# Binding a TusA family sulfurtransferase with a minibinder

A tryptophan in a loop was the most distinctive residue of this site on a TusA family sulfurtransferase from Thermoproteaceae. Beside it lay a helical surface mixing nonpolar and charged side chains.

Target sequence: MRRYEVDAPCPELARVLAKAMLELAEGEEAIIVSRWEYVAADLERAAGMAGLAVVERRRTGGLVEVVVRRIGRGALDDFKAISASANSQ

Starting binder, 89 residues: QSYQERFERAVAEAGGDPEEADRLLRERLPDYLGMLEAVRLAALAYVALEREGDYEEARRIALEGAEEMKDPDLREVLLEFAELIRERQ

Structure prediction before any mutation:
Amino acid sequence: MRRYEVDAPCPELARVLAKAMLELAEGEEAIIVSRWEYVAADLERAAGMAGLAVVERRRTGGLVEVVVRRIGRGALDDFKAISASANSQ
Amino acid sequence: QSYQERFERAVAEAGGDPEEADRLLRERLPDYLGMLEAVRLAALAYVALEREGDYEEARRIALEGAEEMKDPDLREVLLEFAELIRERQ
């Protein structure tokens, strides 16, 4: 399972999501780790745009761990729906 | 003012208390629209790459997206993404 570390700032999370988009195969899981809960909150909002589903969120030894899974072929349709909703707000 | 500067200000206001820093970050930065826009543009580039096999279009989307970013750190995310696309070609 790939492990991505995010120690802030926000550009680091965007970078990790973009890399995961290219590196994870469909259905592959990865863990995103940070000491900051705000990263987990932002990830829950942004992961769908990157074609990732949040599978689990937990705390382990002072770290926040978020397990994500690469969504398959339907990610484009889901992404378009999510982007349209975000833009209308 | 960049996301990095806002992050650093929130951490400084917390006075070295990591729980207060996390609270301020969650309060002030949870819906950073610049980060969401960068992830959205990366996802559009990814769609061109993975569904259509169009490396030139994917790279064009990422590079044009980088030019539209106000935050220099997010611009760099998209420039790096464009380079990752080129490396996979």

All structures and outcomes here were computed, and none was measured in an assay. Every edit was made on the binder, and each mutant was compared with the current lead, initially the starting design.

## V77->Q and L84->W

With V77->Q and L84->W introduced, predicted affinity fell sharply. In binder helix 5, V77 had rested on target A14 and R15, and L84 on target L22. The mutant had no reliable pose, so a penalty for glutamine's polarity or tryptophan's bulk could only be inferred.

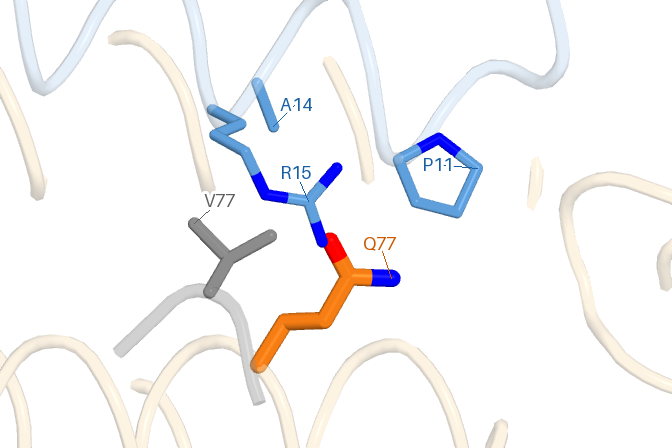
V77->Q overlaid on the earlier pose, with the old side chain gray, the new one orange, and target P11, A14 and R15 blue. In every panel, a dashed line is a polar contact in that particular model; the text counts only contacts that most of the models share.

## Y3->R and D22->E

If Y3->R and D22->E were made, binding would probably be about the same. In helix 1, arginine kept tyrosine's contacts with target P9 and P11 but lost C10. In helix 2, glutamate, though longer than aspartate, preserved the hydrogen bonds to the backbone of target E37 and Y38.

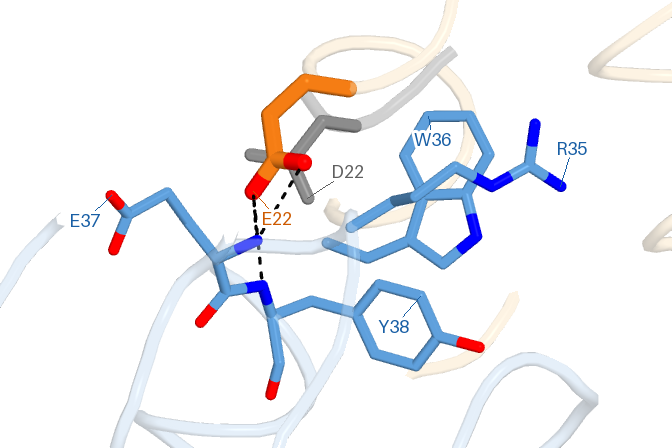
D22->E beside target R35, W36, E37 and Y38.

## Q4->Y and V39->Y

Set against the current lead, the mutant with Q4->Y and V39->Y was predicted to bind far worse. Q4 had touched target P9, while V39, in helix 3, had nestled against target A14, L17 and M49. No dependable pose emerged, though tyrosine may have been too large for valine's niche.

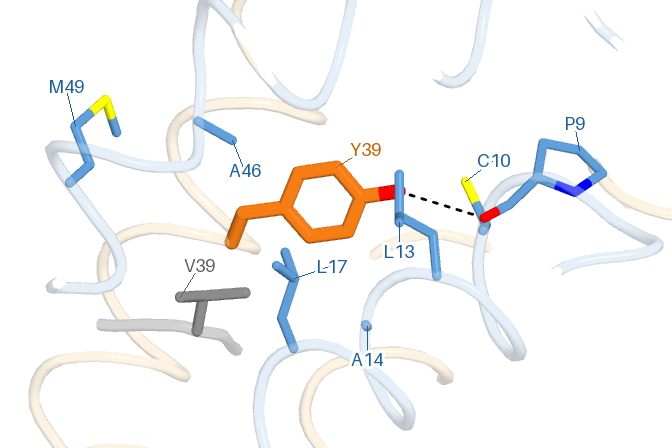
V39->Y among target A14, L17, A46 and M49.

## A42->G and L44->Y

As a result of A42->G and L44->Y, much predicted affinity was lost. In helix 3, A42 had grazed target A18 and M21, and L44 had leaned on target F79. Glycine can loosen a helix and tyrosine adds bulk, but the pose was too uncertain to confirm either explanation.

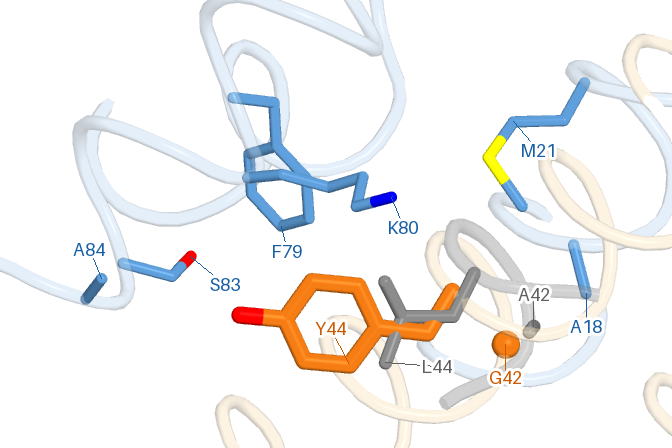
L44->Y and A42->G near target A18, M21 and F79.

## Y46->D and L74->A

With Y46->D and L74->A, the modelled association seemed to deteriorate severely. Binder Y46 had lain against target M21 and L22 and hydrogen-bonded to target R70, while L74 had covered target P11. Both edits removed nonpolar surface, a plausible cause, although the mutant could not be placed with confidence.

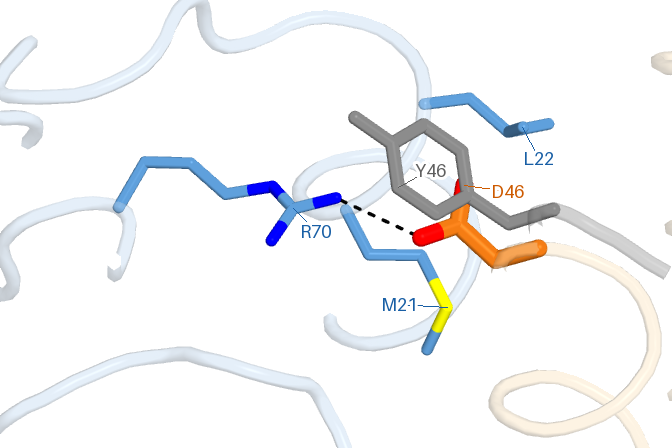
Y46->D facing target M21, L22 and R70.

## P18->M and M35->F

Compared with the current lead, the binder carrying P18->M and M35->F showed a large gain in predicted affinity. In helix 2, proline had only brushed target W36, whereas methionine lay against both R35 and W36. In helix 3, phenylalanine kept methionine's contacts with target C10, A14, D42 and A46 and added L13.

Fuller packing at either place could explain the gain. Both edits were carried forward in the new lead.

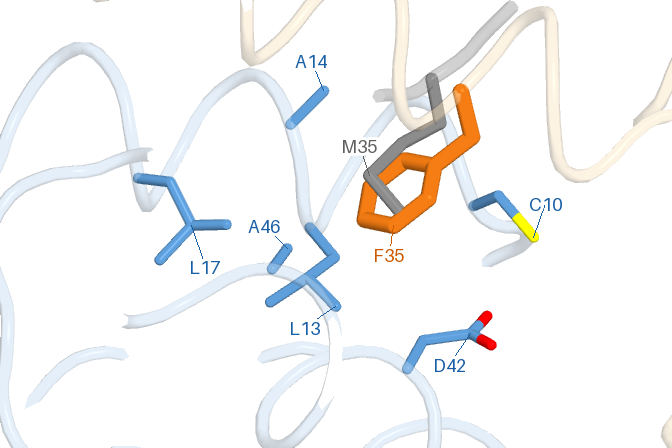
M35->F among target C10, L13, A14, D42 and A46.

## L25->H and V47->Y

With L25->H and V47->Y introduced, computed affinity dropped steeply. Leucine in helix 2 had packed against target W36 and Y38, but the more polar histidine merely skimmed target P9. Binder A21 also lost W36, and D22 its hydrogen bond to Y38. In helix 3, tyrosine kept valine's contact with target K80 and added L76, apparently without compensating.

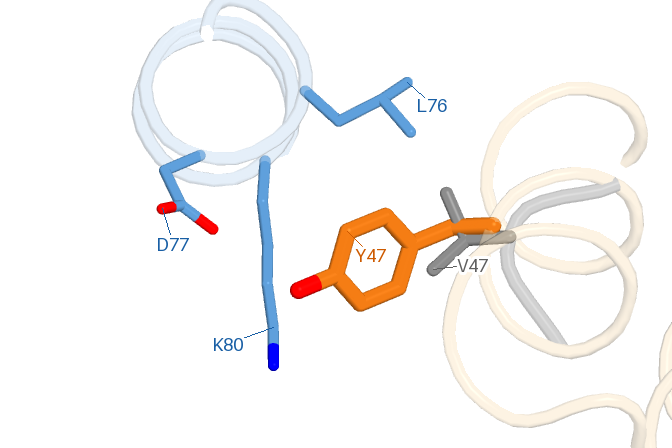
V47->Y beside target L76, D77 and K80.

## L25->H and L49->F

If L25->H and L49->F were made, binding would probably be badly compromised. Position 49, in helix 3, gave up only a faint contact with target L22. Histidine again left target W36 and Y38, and neighboring binder residues lost contacts there, casting suspicion on the shared edit.

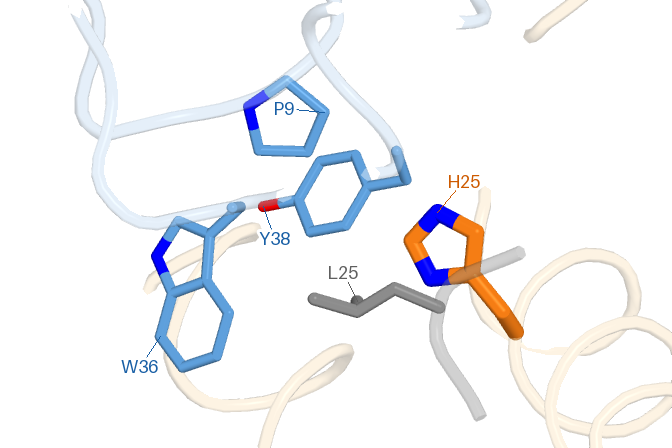
L25->H near target P9, W36 and Y38.

## F7->Y and F81->Y

The mutant with F7->Y and F81->Y was predicted to be inferior to the current lead. In helix 1, Y7 retained target P9 and W36 and added A8; in helix 5, Y81 retained target A18 and L22. These contacts did not explain the decline, though hydroxyls can be costly in nonpolar surroundings.

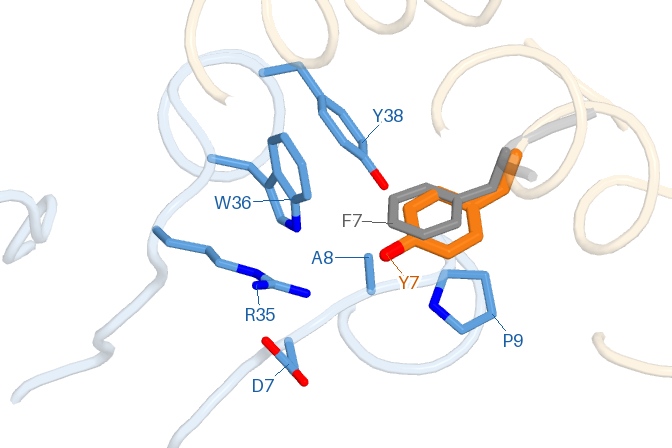
F7->Y near target A8, P9 and W36.

## Y32->V and V47->Y

As a result of Y32->V and V47->Y, predicted affinity was gained. Binder Y32, in a loop, had touched target D42, whereas valine made no lasting contact. Y47 extended beyond target K80 to L76 and D77, its ring supplying packing surface and its hydroxyl a likely donor for the new hydrogen bond to D77.

Neither edit was tested alone, but the result suggested that L25->H had driven the earlier loss alongside V47->Y. This mutant became the current lead.

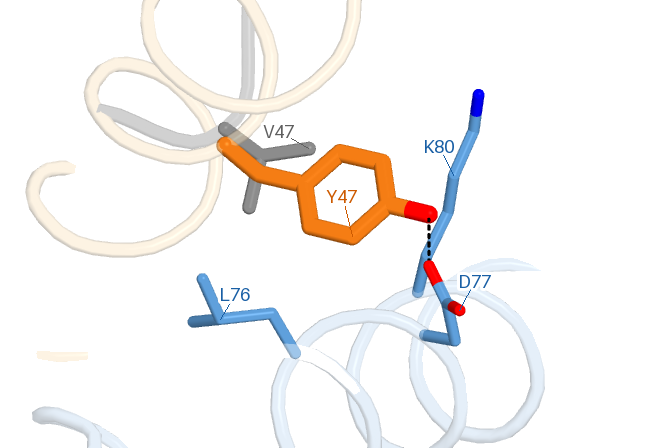
V47->Y with target L76, D77 and K80.

## A38->T and E57->K

With A38->T and E57->K, the predicted association seemed to weaken. Neither original residue had steadily touched the target. T38 just reached target A14, K57 in helix 4 stayed clear, and binder L44 lost target F79. Branched threonine may have disturbed helix 3, but the contacts gave no clear cause.

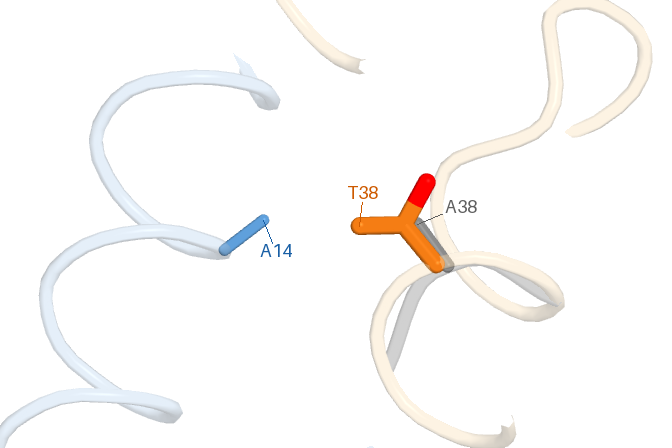
A38->T near target A14.

## V39->I and V77->F

Relative to the current lead, the binder carrying V39->I and V77->F showed a large loss of predicted affinity. Isoleucine kept target A14, L17 and A46 and added M49. Phenylalanine kept target A14 and R15 but traded P11 for A18, while binder A42 lost target M21. Larger side chains may have wedged the helices apart.

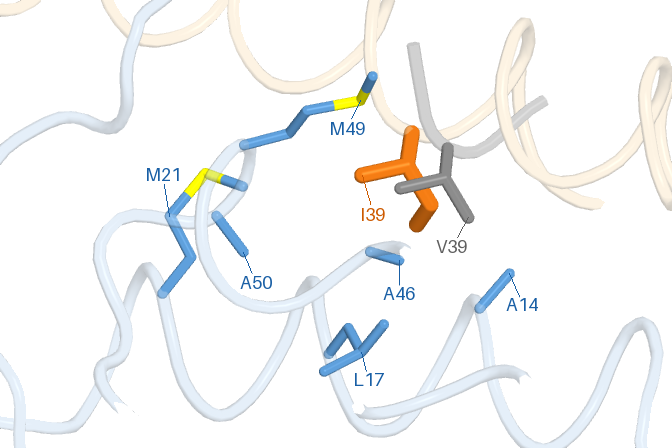
V39->I among target A14, L17, A46 and M49.

## L29->A and E37->R

With L29->A and E37->R introduced, predicted affinity fell. L29, in a binder loop, had rested on target Y38, which alanine no longer reached. Binder position 37, in helix 3, made no stable contact with either charge. Uncovering Y38 was the more direct explanation, though not an isolated one.

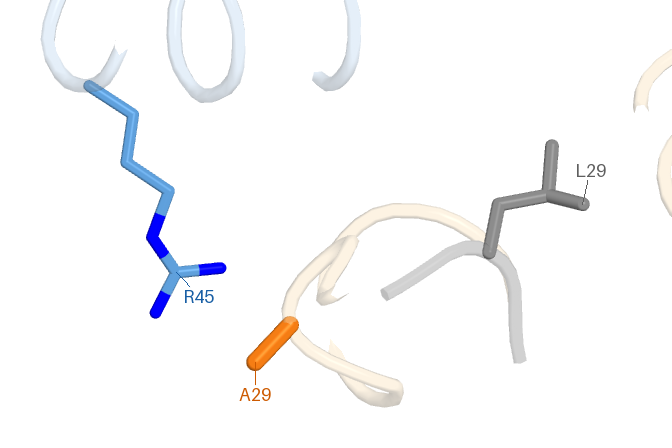
L29->A near target R45, with the old binder overlaid on the new pose.

## E5->Q and E67->R

If E5->Q and E67->R were made, binding would probably be essentially untouched. These positions, in helices 1 and 4, had no persistent target contact before or after, which presumably let them tolerate changes in charge.

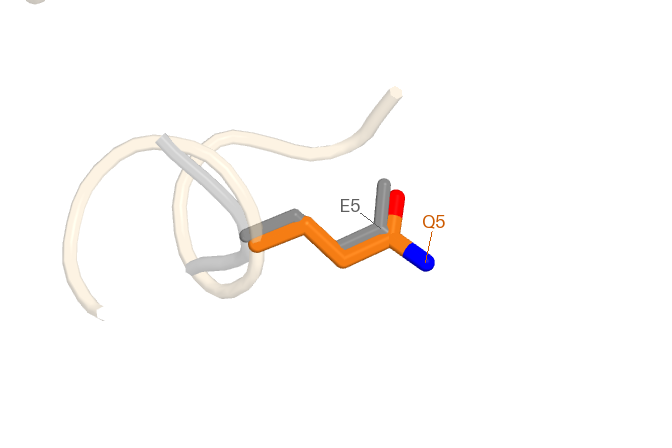
E5->Q, with no target residue close enough to draw.

## D22->Y and R40->Y

Against the current lead, the mutant with D22->Y and R40->Y was computed to bind far worse. Y22 kept the backbone hydrogen bond to target Y38 and gained one to D42, but lost that to E37. Y40, in helix 3, packed against target F79 and S83, where arginine had only grazed M49 and S83.

Meanwhile binder A21 and L25 lost target W36, and binder R26 approached the like charge of target R45. The bulky rings may have displaced helix 2.

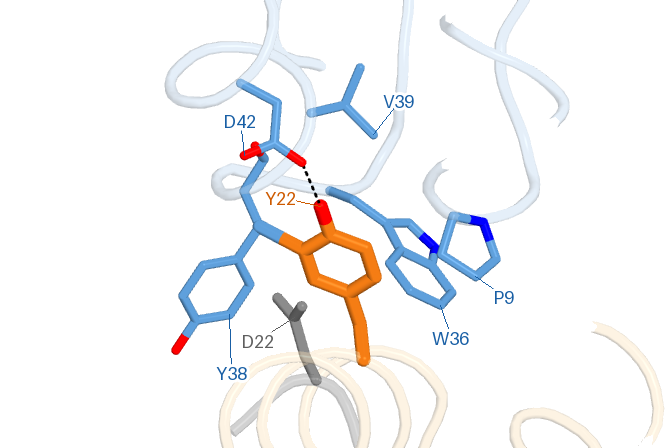
D22->Y near target W36, Y38 and D42, with the old binder overlaid on the new pose.

## S2->T and L25->H

As a result of S2->T and L25->H, predicted affinity was greatly reduced. Position 2, near the binder's terminus, made no steady contact in either form. Histidine only brushed target P9 and Y38, and binder M18 and A21 lost target R35 and W36, respectively.

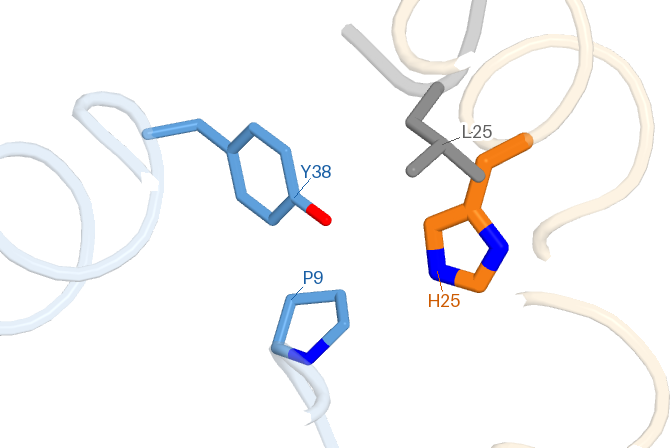
L25->H near target P9 and Y38, with the old binder overlaid on the new pose.

## V11->L and L25->H

With V11->L and L25->H, the modelled association seemed to deteriorate greatly. Position 11, in helix 1, lost its light touch on target W36, H25 held no steady contact, and binder F7 also lost W36. Every mutant containing L25->H had fared far worse, which strongly implicated the removal of leucine.

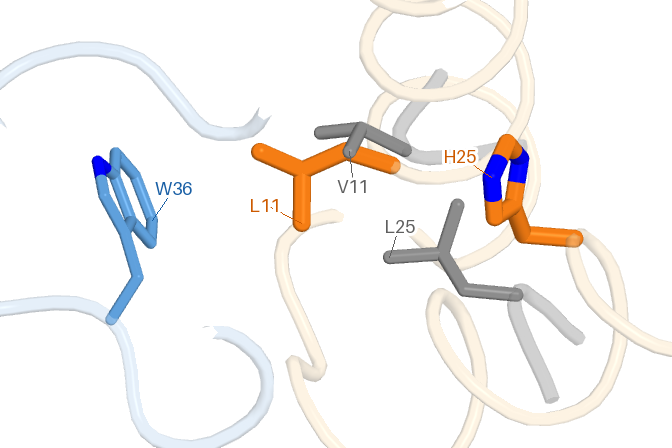
L25->H and V11->L near target W36, with the old binder overlaid on the new pose.

## The final design

The best design combined P18->M, Y32->V, M35->F and V47->Y. It had a confidently modelled interface and was predicted to bind far better than the start.

Final binder: QSYQERFERAVAEAGGDMEEADRLLRERLPDVLGFLEAVRLAALAYYALEREGDYEEARRIALEGAEEMKDPDLREVLLEFAELIRERQ

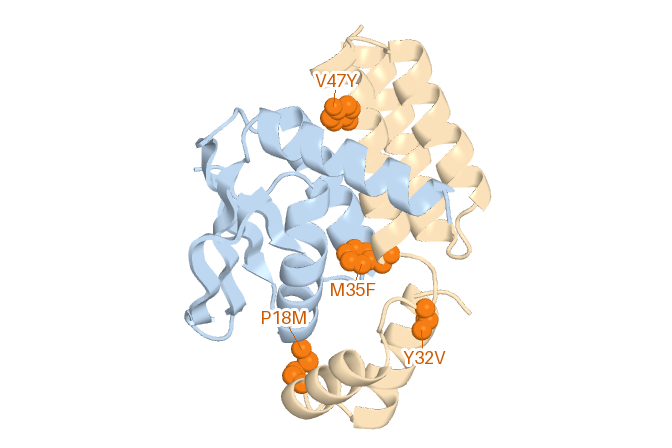
The final complex, with the target pale blue, the binder pale orange and the changed side chains as orange spheres.

## What this target wants

Around target W36 and Y38, the predictions favored nonpolar binder residues: F7, M18, L25 and L29. Aspartate or glutamate at binder position 22 hydrogen-bonded to the adjacent backbone.

On the target's helices, they favored binder F35 against C10 and L13, compact V39 and V77 against A14, and binder F81 and L84 against L22. Binder Y46 and Y47 combined packing with hydrogen bonds to target R70 and D77. Binder E50, R51, E52 and E80 formed salt bridges with target R73, D77, K80 and R15, respectively, though none of these was tested by an edit.

The clearest thing to avoid was histidine at binder position 25. The predictions also disfavored mutants that enlarged positions 39 or 77, put tyrosine at 22, or trimmed 29, 46 or 74, with the caution that every edit came paired with another.